Biochemist: The target is the RNA-binding protein KhpA: MLEEALEHLVKGIVDNPDDVQVASRNLRRGRVLEVRVHPDDLGKVIGRNGRTARALRTVVGAIGGRGVRVDLVDVDHVR

The starting antibody Fv, with its heavy (HC) and light (LC) chains each numbered sequentially, is: VH: QVQLQESGPGLVKPSETLSLTCAVSGHSIGSASIWGWIRQPPGRGLEWIGSILGNGYPWTNPSLKSRATISVDTSKNQFSLKLNSVTAADTAVYYCARRYSLFGGFEYWGQGTLVTVSS VL: DIQLTQSPSFLSASVGDRVTIICRASQGVDGDLAWYQQKPGKAPKLLIYAADELESGVPSRFSGSGSGTEFTLTISSLQPEDFATYYCQQSIWLGVTFGQGTKVEIK

Folding the sequences together gives this model.
């Protein structure tokens, strides 16, 4: 639902939509939506002066509530 | 295991360019990682210099933007810092580091290299 | 620019003490705050990310809390290896800012 919506938005931004992955991770203070994209697309998702990443965080926060956050994560990051 | 190792001259003369390289092993620098330079004057706190994406997109501390250049060489799996027109105030331990996410912390650091600016 | 101010700058404590360090931000940082430990001659070590999440391998006596502009690092029972300098760090808008540090000394 929220993951699918964010995935859809990010696929609309990037040049490599088939590489977009959105996964949810539960933290103590709520949920983090972890966005993974092709390395060549990371700059597009960040946007000039971070404006695109900020907008994504704002939209997801408005829909999902204060406990839901968005992060752009390296595909090789393991927790 | 991701490992980072700084290298470069330990002594630089005033007004010259400080040039450092970070060799990365155990991970491709061209991936979606965020690579950073941080410095620490002796006995002082940490100052972020700048970061760079694996595709070469950099951003730097506004206080250093006119003097600092960060670059990536994917063929050597390295990223680099150049700091122009150095003074004694640029004497510090210089660290390279990897950040796993845009809003996360730096989980891997090099051991640091002292650069002294002195005539 | 977001400024981070730590309190206190210096702290003397005994083994077993509960230690609390505060980091205040000049603007809200949405809970995207990290804490580091640094021992002399060593690189900083990440302890806490996302304000209150413990990095893998970090002892459970370390904890983080806070939101908005005020954040706290707590060591529930200080151990000999915890005497170090601690830094908070934010990176909410691409730029990275560190607090000035808090040195925890043995007393």
């Amino acid at each position: 639902m929220l993951e699918e919506a964010l995935e859809h938005l990010v696929k609309g931004i990037v040049d490599n939509p088939d590489d977009v992955q959105v996964a949810s991770r539960n933290l103590r203070r709520g949920r983090v939506l972890e966005v993974r994209v092709h390395p060549d697309d990371l700059g597009k998702v960040i946007g000039r002066n971070g404006r695109t990443a900020r907008a994504l965080r704002t939209v997801v926060g408005a829909i999902g509530g204060r406990g839901v956050r968005v992060d752009l994560v390296d595909v090789d990051h393991v927790r | 295991q991701v490992q980072l190792q700084e290298s470069g001259p330990g002594l630089v003369k005033p007004s010259e360019t400080l040039s450092l390289t970070c060799a990365v092993s155990g991970h491709s620098i061209g991936s979606a990682s965020i690579w950073g330079w941080i410095r620490q004057p002796p006995g002082r706190g940490l100052e972020w210099i700048g970061s760079i994406l694996g595709n070469g997109y950099p951003w730097t501390n506004p206080s250093l933007k006119s003097r600092a250049t960060i670059s990536v060489d994917t063929s050597k799996n390295q990223f680099s810092l150049k700091l122009n027109s150095v003074t004694a105030a640029d004497t510090a331990v210089y660290y390279c580091a990897r950040r796993y996410s845009l809003f996360g912390g730096f989980e891997y650091w090099g051991q640091g290299t002292l650069v002294t600016v002195s005539s | 620019d977001i400024q981070l101010t730590q309190s206190p700058s210096f702290l003397s404590a005994s083994v077993g003490d509960r230690v609390t360090i505060i980091c205040r931000a000049s603007q809200g940082v949405d809970g995207d705050l990290a804490w580091y430990q640094q021992k002399p001659g060593k690189a900083p070590k990440l302890l806490i990310y996302a304000a209150d999440e413990l990095e893998s391998g970090v002892p459970s006596r370390f904890s983080g809390s806070g939101s908005g502009t005020e954040f706290t690092l707590t060591i529930s029972s200080l151990q000999p290896e915890d005497f170090a300098t601690y830094y908070c760090q934010q990176s909410i808008w691409l730029g990275v800012t560190f607090g000035q540090g808090t040195k925890v000394e043995i007393k």

Structural biologist: Every structure and outcome here is a model's prediction, and none is a laboratory measurement.

Biochemist: The first candidate is HC S101V with LC E55D. What happens?

Structural biologist: HC Ser101 hydrogen-bonds to the target's Asp71 and rests against its Val73, while LC Glu55 grazes its Arg79. Predicted binding is greatly reduced, and no reliable pose emerges. Valine lacks the hydroxyl for Asp71, a plausible cause, though the edits aren't separated.

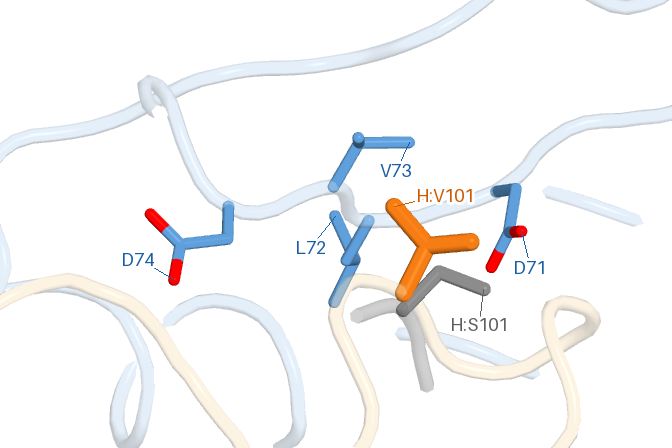
HC S101V, laid onto the earlier pose near target Asp71 and Val73, with the old side chain gray, the new orange and target residues blue. Dashes in these pictures mark polar contacts in a single prediction; the text follows the consensus of the predictions, so the two can differ.

Biochemist: What about HC Y100Q with LC E55Q?

Structural biologist: HC Tyr100 pairs backbones with target Asp74 and leans on His77; LC Glu55 just reaches Arg79. This is a far poorer predicted binder, with no dependable placement. The ring may help hold that backbone pairing in position.

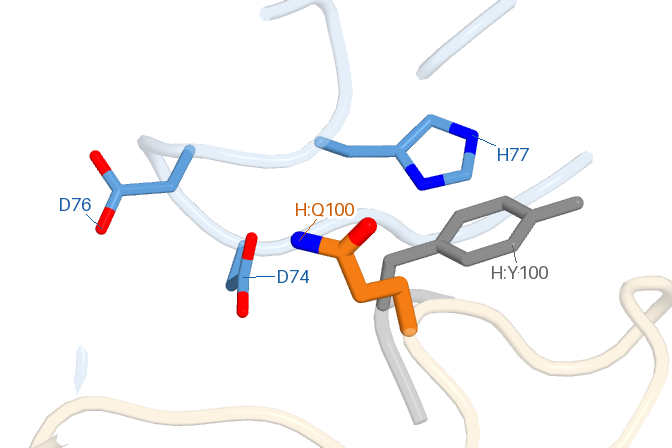
HC Y100Q beside target Asp74, Asp76 and His77.

Biochemist: And HC S33N with LC D30Y?

Structural biologist: HC Ser33 hydrogen-bonds to target Asp74 through both backbone and side chain, and LC Asp30 brushes Arg69. The modelled interaction gets much weaker. Without a trustworthy pose, I can't tell which edit is responsible.

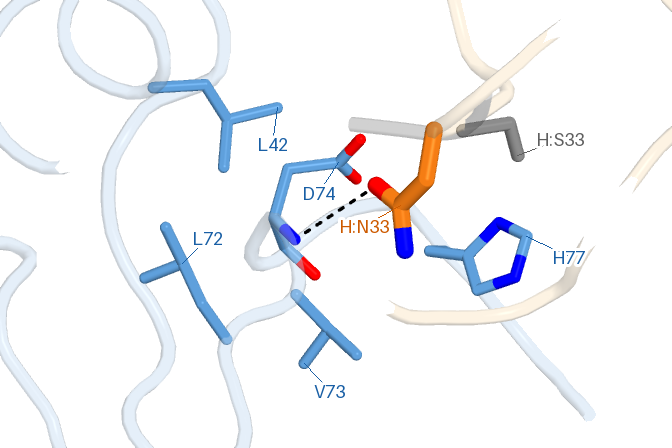
HC S33N near target Leu42, Val73 and Asp74.

Biochemist: How does HC S31Y with LC D52S fare?

Structural biologist: HC Ser31 lightly touches target Pro39, Asp74 and Asp76, while LC Asp52 forms a salt bridge with Arg29. Predicted binding is reduced. The tyrosine lies against Asp76 and the new serine against Arg28, but the bridge disappears, as does HC Ser33's backbone bond to Asp74. The added packing probably can't repay those losses.

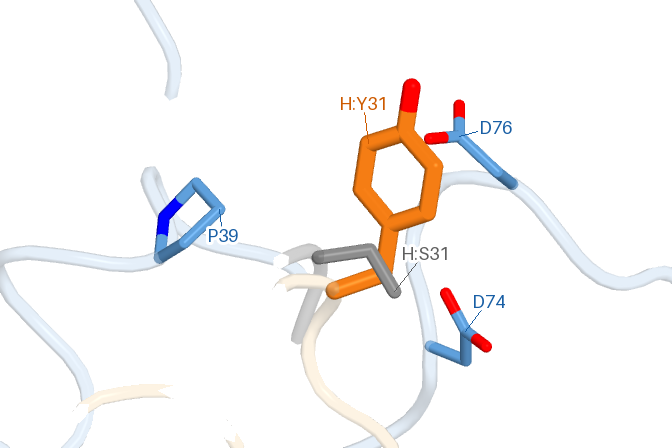
HC S31Y with target Pro39, Asp74 and Asp76.

Biochemist: Next is HC F103Y with LC S56A.

Structural biologist: HC Phe103 sits against target Arg57 and Asp71, its backbone bonding to the latter; LC Ser56 skims Arg79. Predicted binding is essentially unchanged. Tyrosine preserves those contacts, so the site seems to accommodate a hydroxyl. The alanine has no steady partner, although HC Tyr100 picks up Arg79.

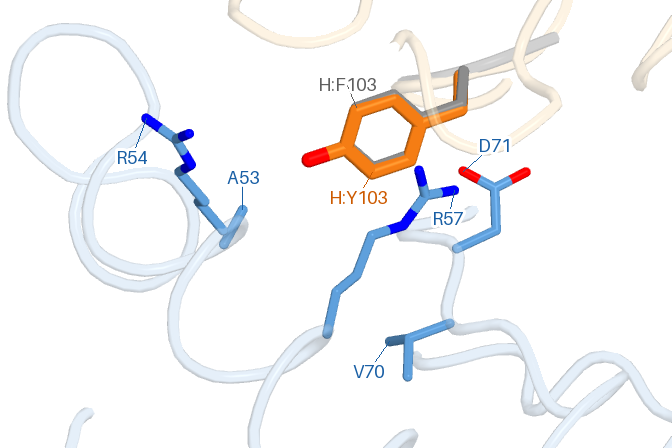
HC F103Y among target Arg54, Arg57 and Asp71.

Biochemist: What of HC N55P with LC Y49E?

Structural biologist: HC Asn55 grazes target Pro39 and Asp40, and LC Tyr49, in the framework, packs and hydrogen-bonds with Arg79. The pair is predicted to be harmless, so the start remains the running best. Glutamate lets go of Arg79, but proline meets Pro39 and LC Glu53 trades a bond to Arg28 for a salt bridge with Arg25, perhaps balancing the loss.

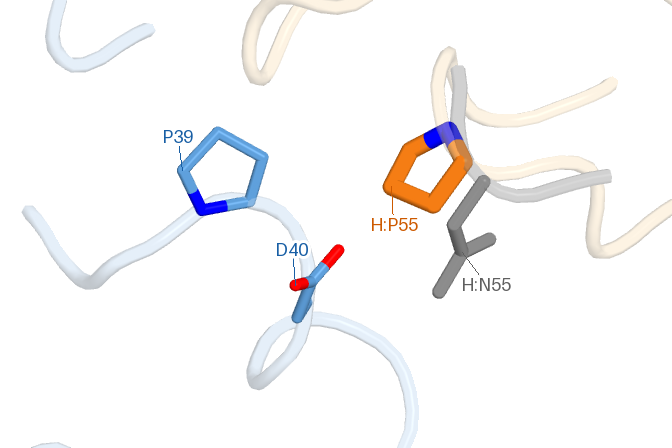
HC N55P beside target Pro39 and Asp40.

Biochemist: And HC S101F with LC L94N?

Structural biologist: HC Ser101 bonds to target Asp71, and LC Leu94 covers Ile46, Asn49 and Gly50. By the model, this candidate is far less likely to bind, and its pose is uncertain. Phenylalanine may crowd the serine's site, while asparagine offers less hydrophobic surface than leucine.

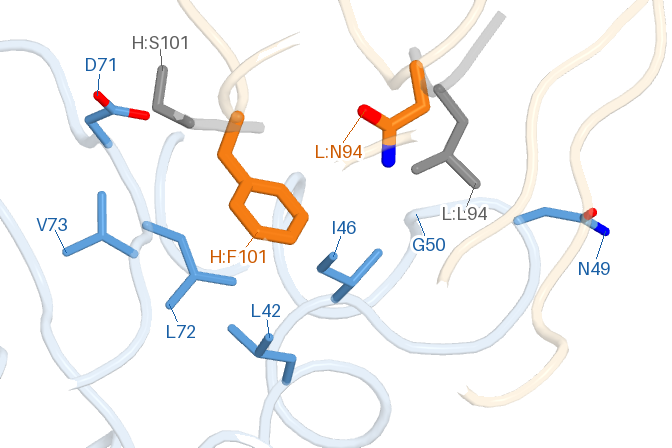
HC S101F and LC L94N with target Ile46, Asn49, Gly50, Asp71 and Val73.

Biochemist: What does HC A32I/S33N/Y57D/F103E do?

Structural biologist: HC Ala32 and Ser33 contact target Asp74, HC Tyr57 brushes Gly47, and HC Phe103 lies against Arg57 and Asp71. Predicted binding falls sharply, leaving no credible pose. Replacing a ring with a negative charge beside Asp71 could be costly, but any of the edits may contribute.

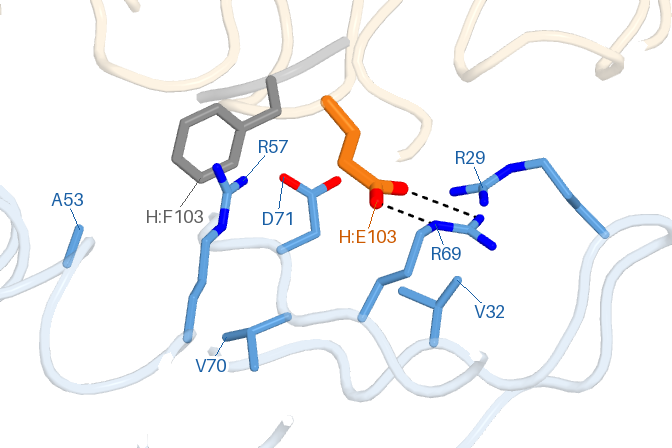
HC F103E near target Arg57, Arg69 and Asp71.

Biochemist: And HC A32I/S33N/P58T/F103S?

Structural biologist: HC Pro58 has no steady partner; the others contact target Asp74, Arg57 and Asp71 as before. This set is predicted to be very harmful, and the model can't place it reliably. Losing the ring or crowding Asp74 could explain both this result and the previous one.

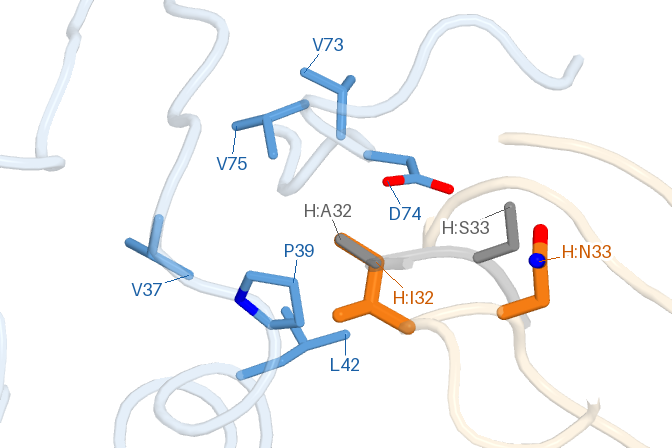
HC A32I/S33N around target Pro39, Leu42 and Asp74.

Biochemist: How about HC N55S with LC D30E?

Structural biologist: Both are peripheral, HC Asn55 by target Pro39 and Asp40, LC Asp30 by Arg69. This is a better predicted binder and becomes the running best. The new residues still make only glancing contact, so they don't directly explain it. Elsewhere, HC Tyr100 gains Arg79 and LC Asp52 gains Arg28, suggesting an indirect effect.

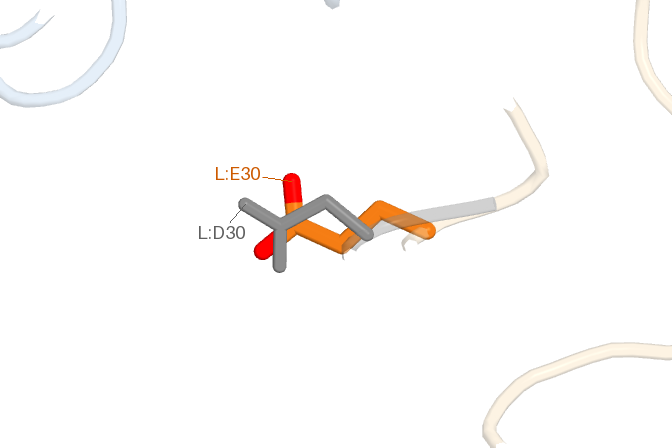
LC D30E, with no target residue near enough to draw.

Biochemist: On that background, what about HC S101M with LC W93Y?

Structural biologist: HC Ser101 still bonds to target Asp71, and LC Trp93 rests on Arg54. The modelled interaction becomes far weaker, with no settled pose. Methionine, like valine and phenylalanine, adds bulk and removes the hydroxyl. That implicates the serine, although it never changes alone.

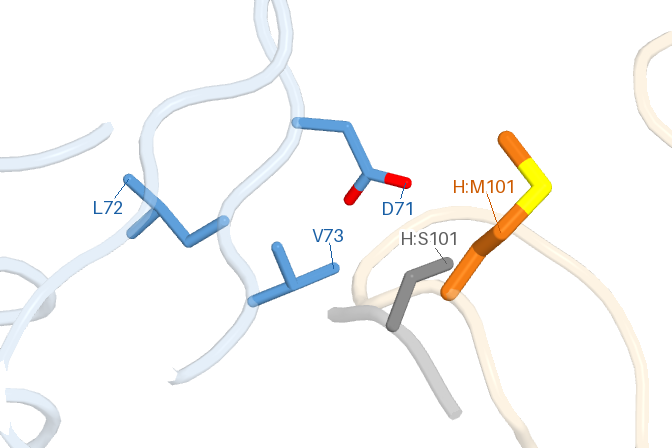
HC S101M beside target Asp71, Leu72 and Val73.

Biochemist: Next is HC A32G/F103Y.

Structural biologist: HC Ala32 touches target Asp74, and HC Phe103 meets Arg57 and Asp71. Predicted binding is improved, and both edits carry forward. Tyrosine keeps the old contacts and glycine makes only faint ones, while HC Ser31 now pairs backbones with Val75 and leans on Asp76. Since HC F103Y appears in an earlier neutral pair, I suspect glycine lets its loop settle, but nothing isolates it.

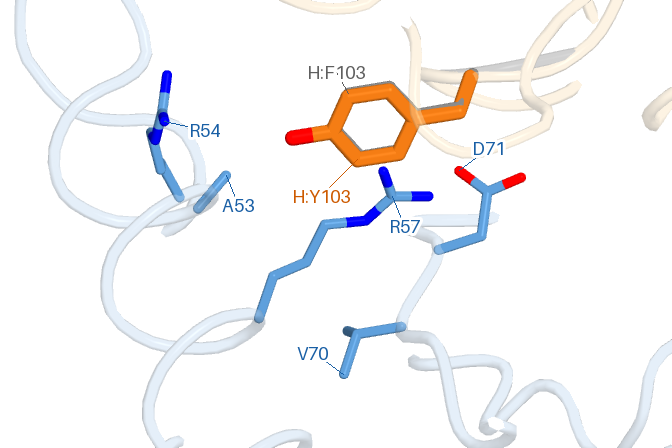
HC F103Y with target Arg57, Val70 and Asp71.

Biochemist: What happens with HC G30M/S31N/S33R and LC G31Y?

Structural biologist: HC Ser31 and Ser33 both hydrogen-bond to target Asp74. HC Gly30 grazes Pro39, and LC Gly31 grazes Arg29 and Arg69. The result is a much poorer predicted binder. The arginine reaches Asp76's backbone and the tyrosine covers Arg29 and Arg69, but methionine and asparagine scarcely engage. Asp74 loses its bonds to both serines and to HC His27, Arg98 and Tyr100. The bulky arginine may disrupt that network despite its complementary charge.

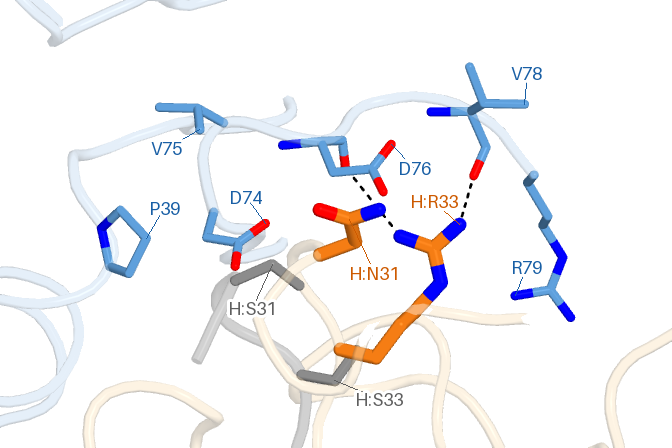
HC S31N/S33R near target Asp74, Val75 and Asp76.

Biochemist: And HC G30S/L53Y/R98S with LC D52G?

Structural biologist: HC Gly30 borders target Pro39, HC Leu53 touches Leu42 and Ile46, HC Arg98 forms a salt bridge with Asp74, and LC Asp52 meets Arg28 and Arg29. Binding is much less likely, by the model. The pose shifts, with tyrosine bonding to Leu72's backbone and glycine to Arg28, while neither new serine finds a steady partner. Asp74 loses the bridge and its bonds to HC His27 and Ser31, probably the main cost.

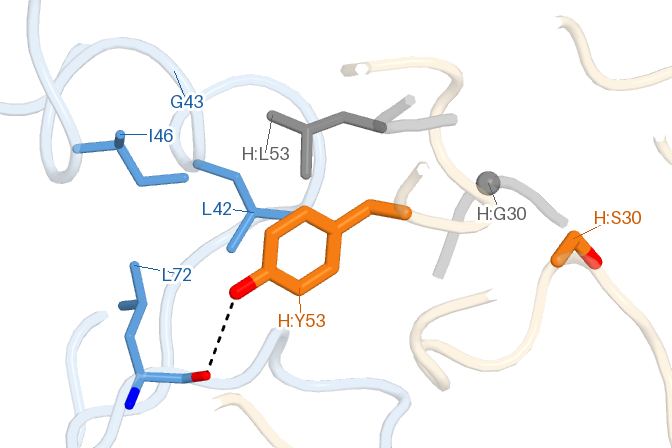
HC G30S/L53Y with target Leu42, Ile46 and Leu72.

Biochemist: What about HC E107G with LC G31S?

Structural biologist: HC Glu107 has no stable target contact, and LC Gly31 only skims target Arg29 and Arg69. Predicted binding stays about the same, and neither edit is kept. Neither new residue engages the target steadily, which may be why.

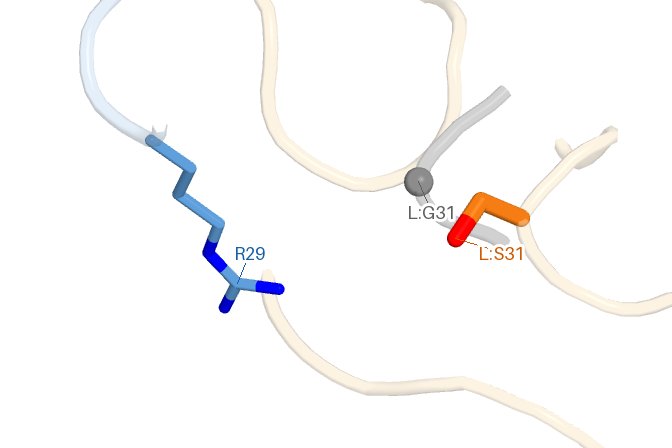
LC G31S near target Arg29.

Biochemist: How does LC G31S/A50W/I92N/W93V fare?

Structural biologist: LC Gly31 and Ala50 brush target Arg29 and Arg69, the alanine also Leu27. LC Ile92 has no steady partner, and LC Trp93 rests on Arg54. The modelled interaction gets stronger, making this the running best. LC Trp50 lies against Leu27, Val32 and Asp71, hydrogen-bonding to Asp71 and, through its backbone, Arg69. LC Ser31 now bonds to Arg69 too. LC Asn92's backbone bonds to Arg54, which LC Val93 hardly reaches. Tryptophan filling unused space is an attractive explanation, but the credit belongs to the set.

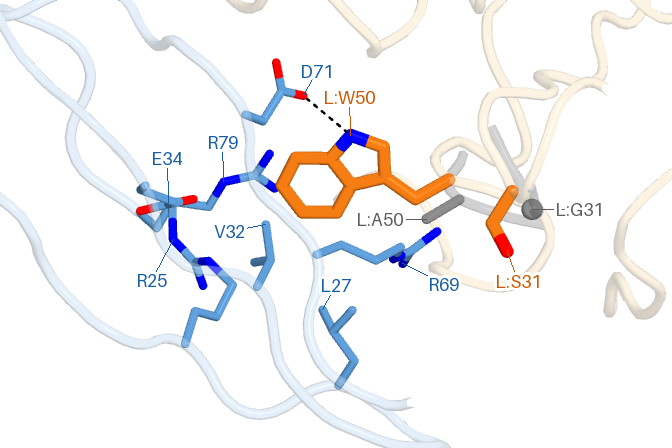
LC G31S/A50W among target Leu27, Val32, Arg69 and Asp71.

Biochemist: And HC G32Q/S33N?

Structural biologist: HC Gly32 lightly touches target Pro39, Leu42 and Asp74, and HC Ser33 bonds to Asp74. The pair is predicted to be harmful. Both new residues press against Asp74 and the backbone bond survives, but the serine's side-chain bond goes, as does HC Ser31's. Larger residues here seem to trade hydrogen bonds for less useful packing.

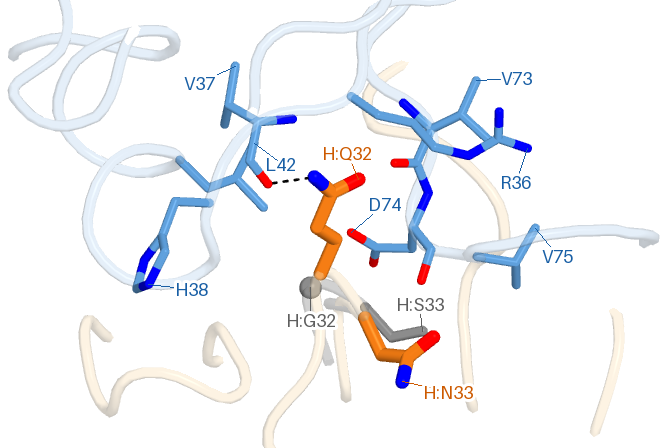
HC G32Q/S33N beside target Leu42, Val73 and Asp74.

Biochemist: Which design is best overall?

Structural biologist: The one carrying HC A32G/N55S/F103Y and LC D30E/G31S/A50W/I92N/W93V. It is a far better predicted binder than the start, with a confidently modelled interface: VH: QVQLQESGPGLVKPSETLSLTCAVSGHSIGSGSIWGWIRQPPGRGLEWIGSILGSGYPWTNPSLKSRATISVDTSKNQFSLKLNSVTAADTAVYYCARRYSLYGGFEYWGQGTLVTVSS VL: DIQLTQSPSFLSASVGDRVTIICRASQGVESDLAWYQQKPGKAPKLLIYWADELESGVPSRFSGSGSGTEFTLTISSLQPEDFATYYCQQSNVLGVTFGQGTKVEIK

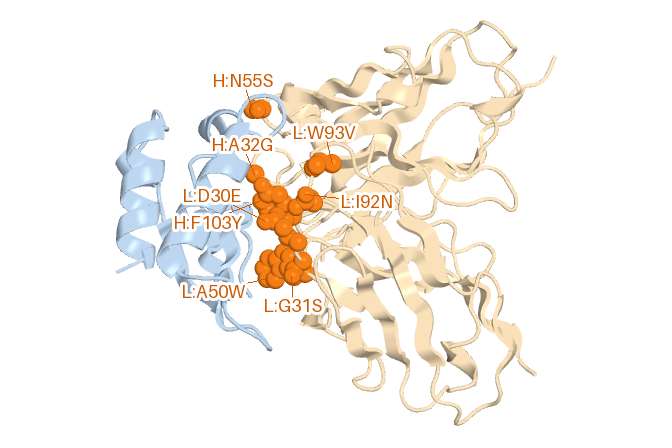
The final complex, with the target pale blue, the binder pale orange and side chains that differ from the start as orange spheres.

Biochemist: So what does this target want from a binder?

Structural biologist: The predictions favor a close grip on target Asp71 through Asp74. HC Tyr100 and Leu102 pair backbones with that stretch, HC Ser101 offers Asp71 a small hydroxyl side chain, and an aromatic ring at HC 103 meets Arg57 and Asp71. Around Asp74, they favor hydrogen bonds from HC His27, Ser31 and Ser33, the positive charge of HC Arg98, and a tiny residue at HC 32.

Farther out, the favored design sets HC Leu53 and LC Leu94 against the target's hydrophobic Ile46, and LC Trp50 over Leu27 and Val32. Acidic LC Glu30 and Asp32 pair with target Arg57, and LC Ser31 bonds to Arg69. Edits always come in groups here, so single-position lessons are inferences, but the predictions argue against bulk at HC 31 to 33, hydrophobic replacements for HC Ser101, losing the rings at HC 100 and 103, and giving up the bonds to Asp74 for extra packing.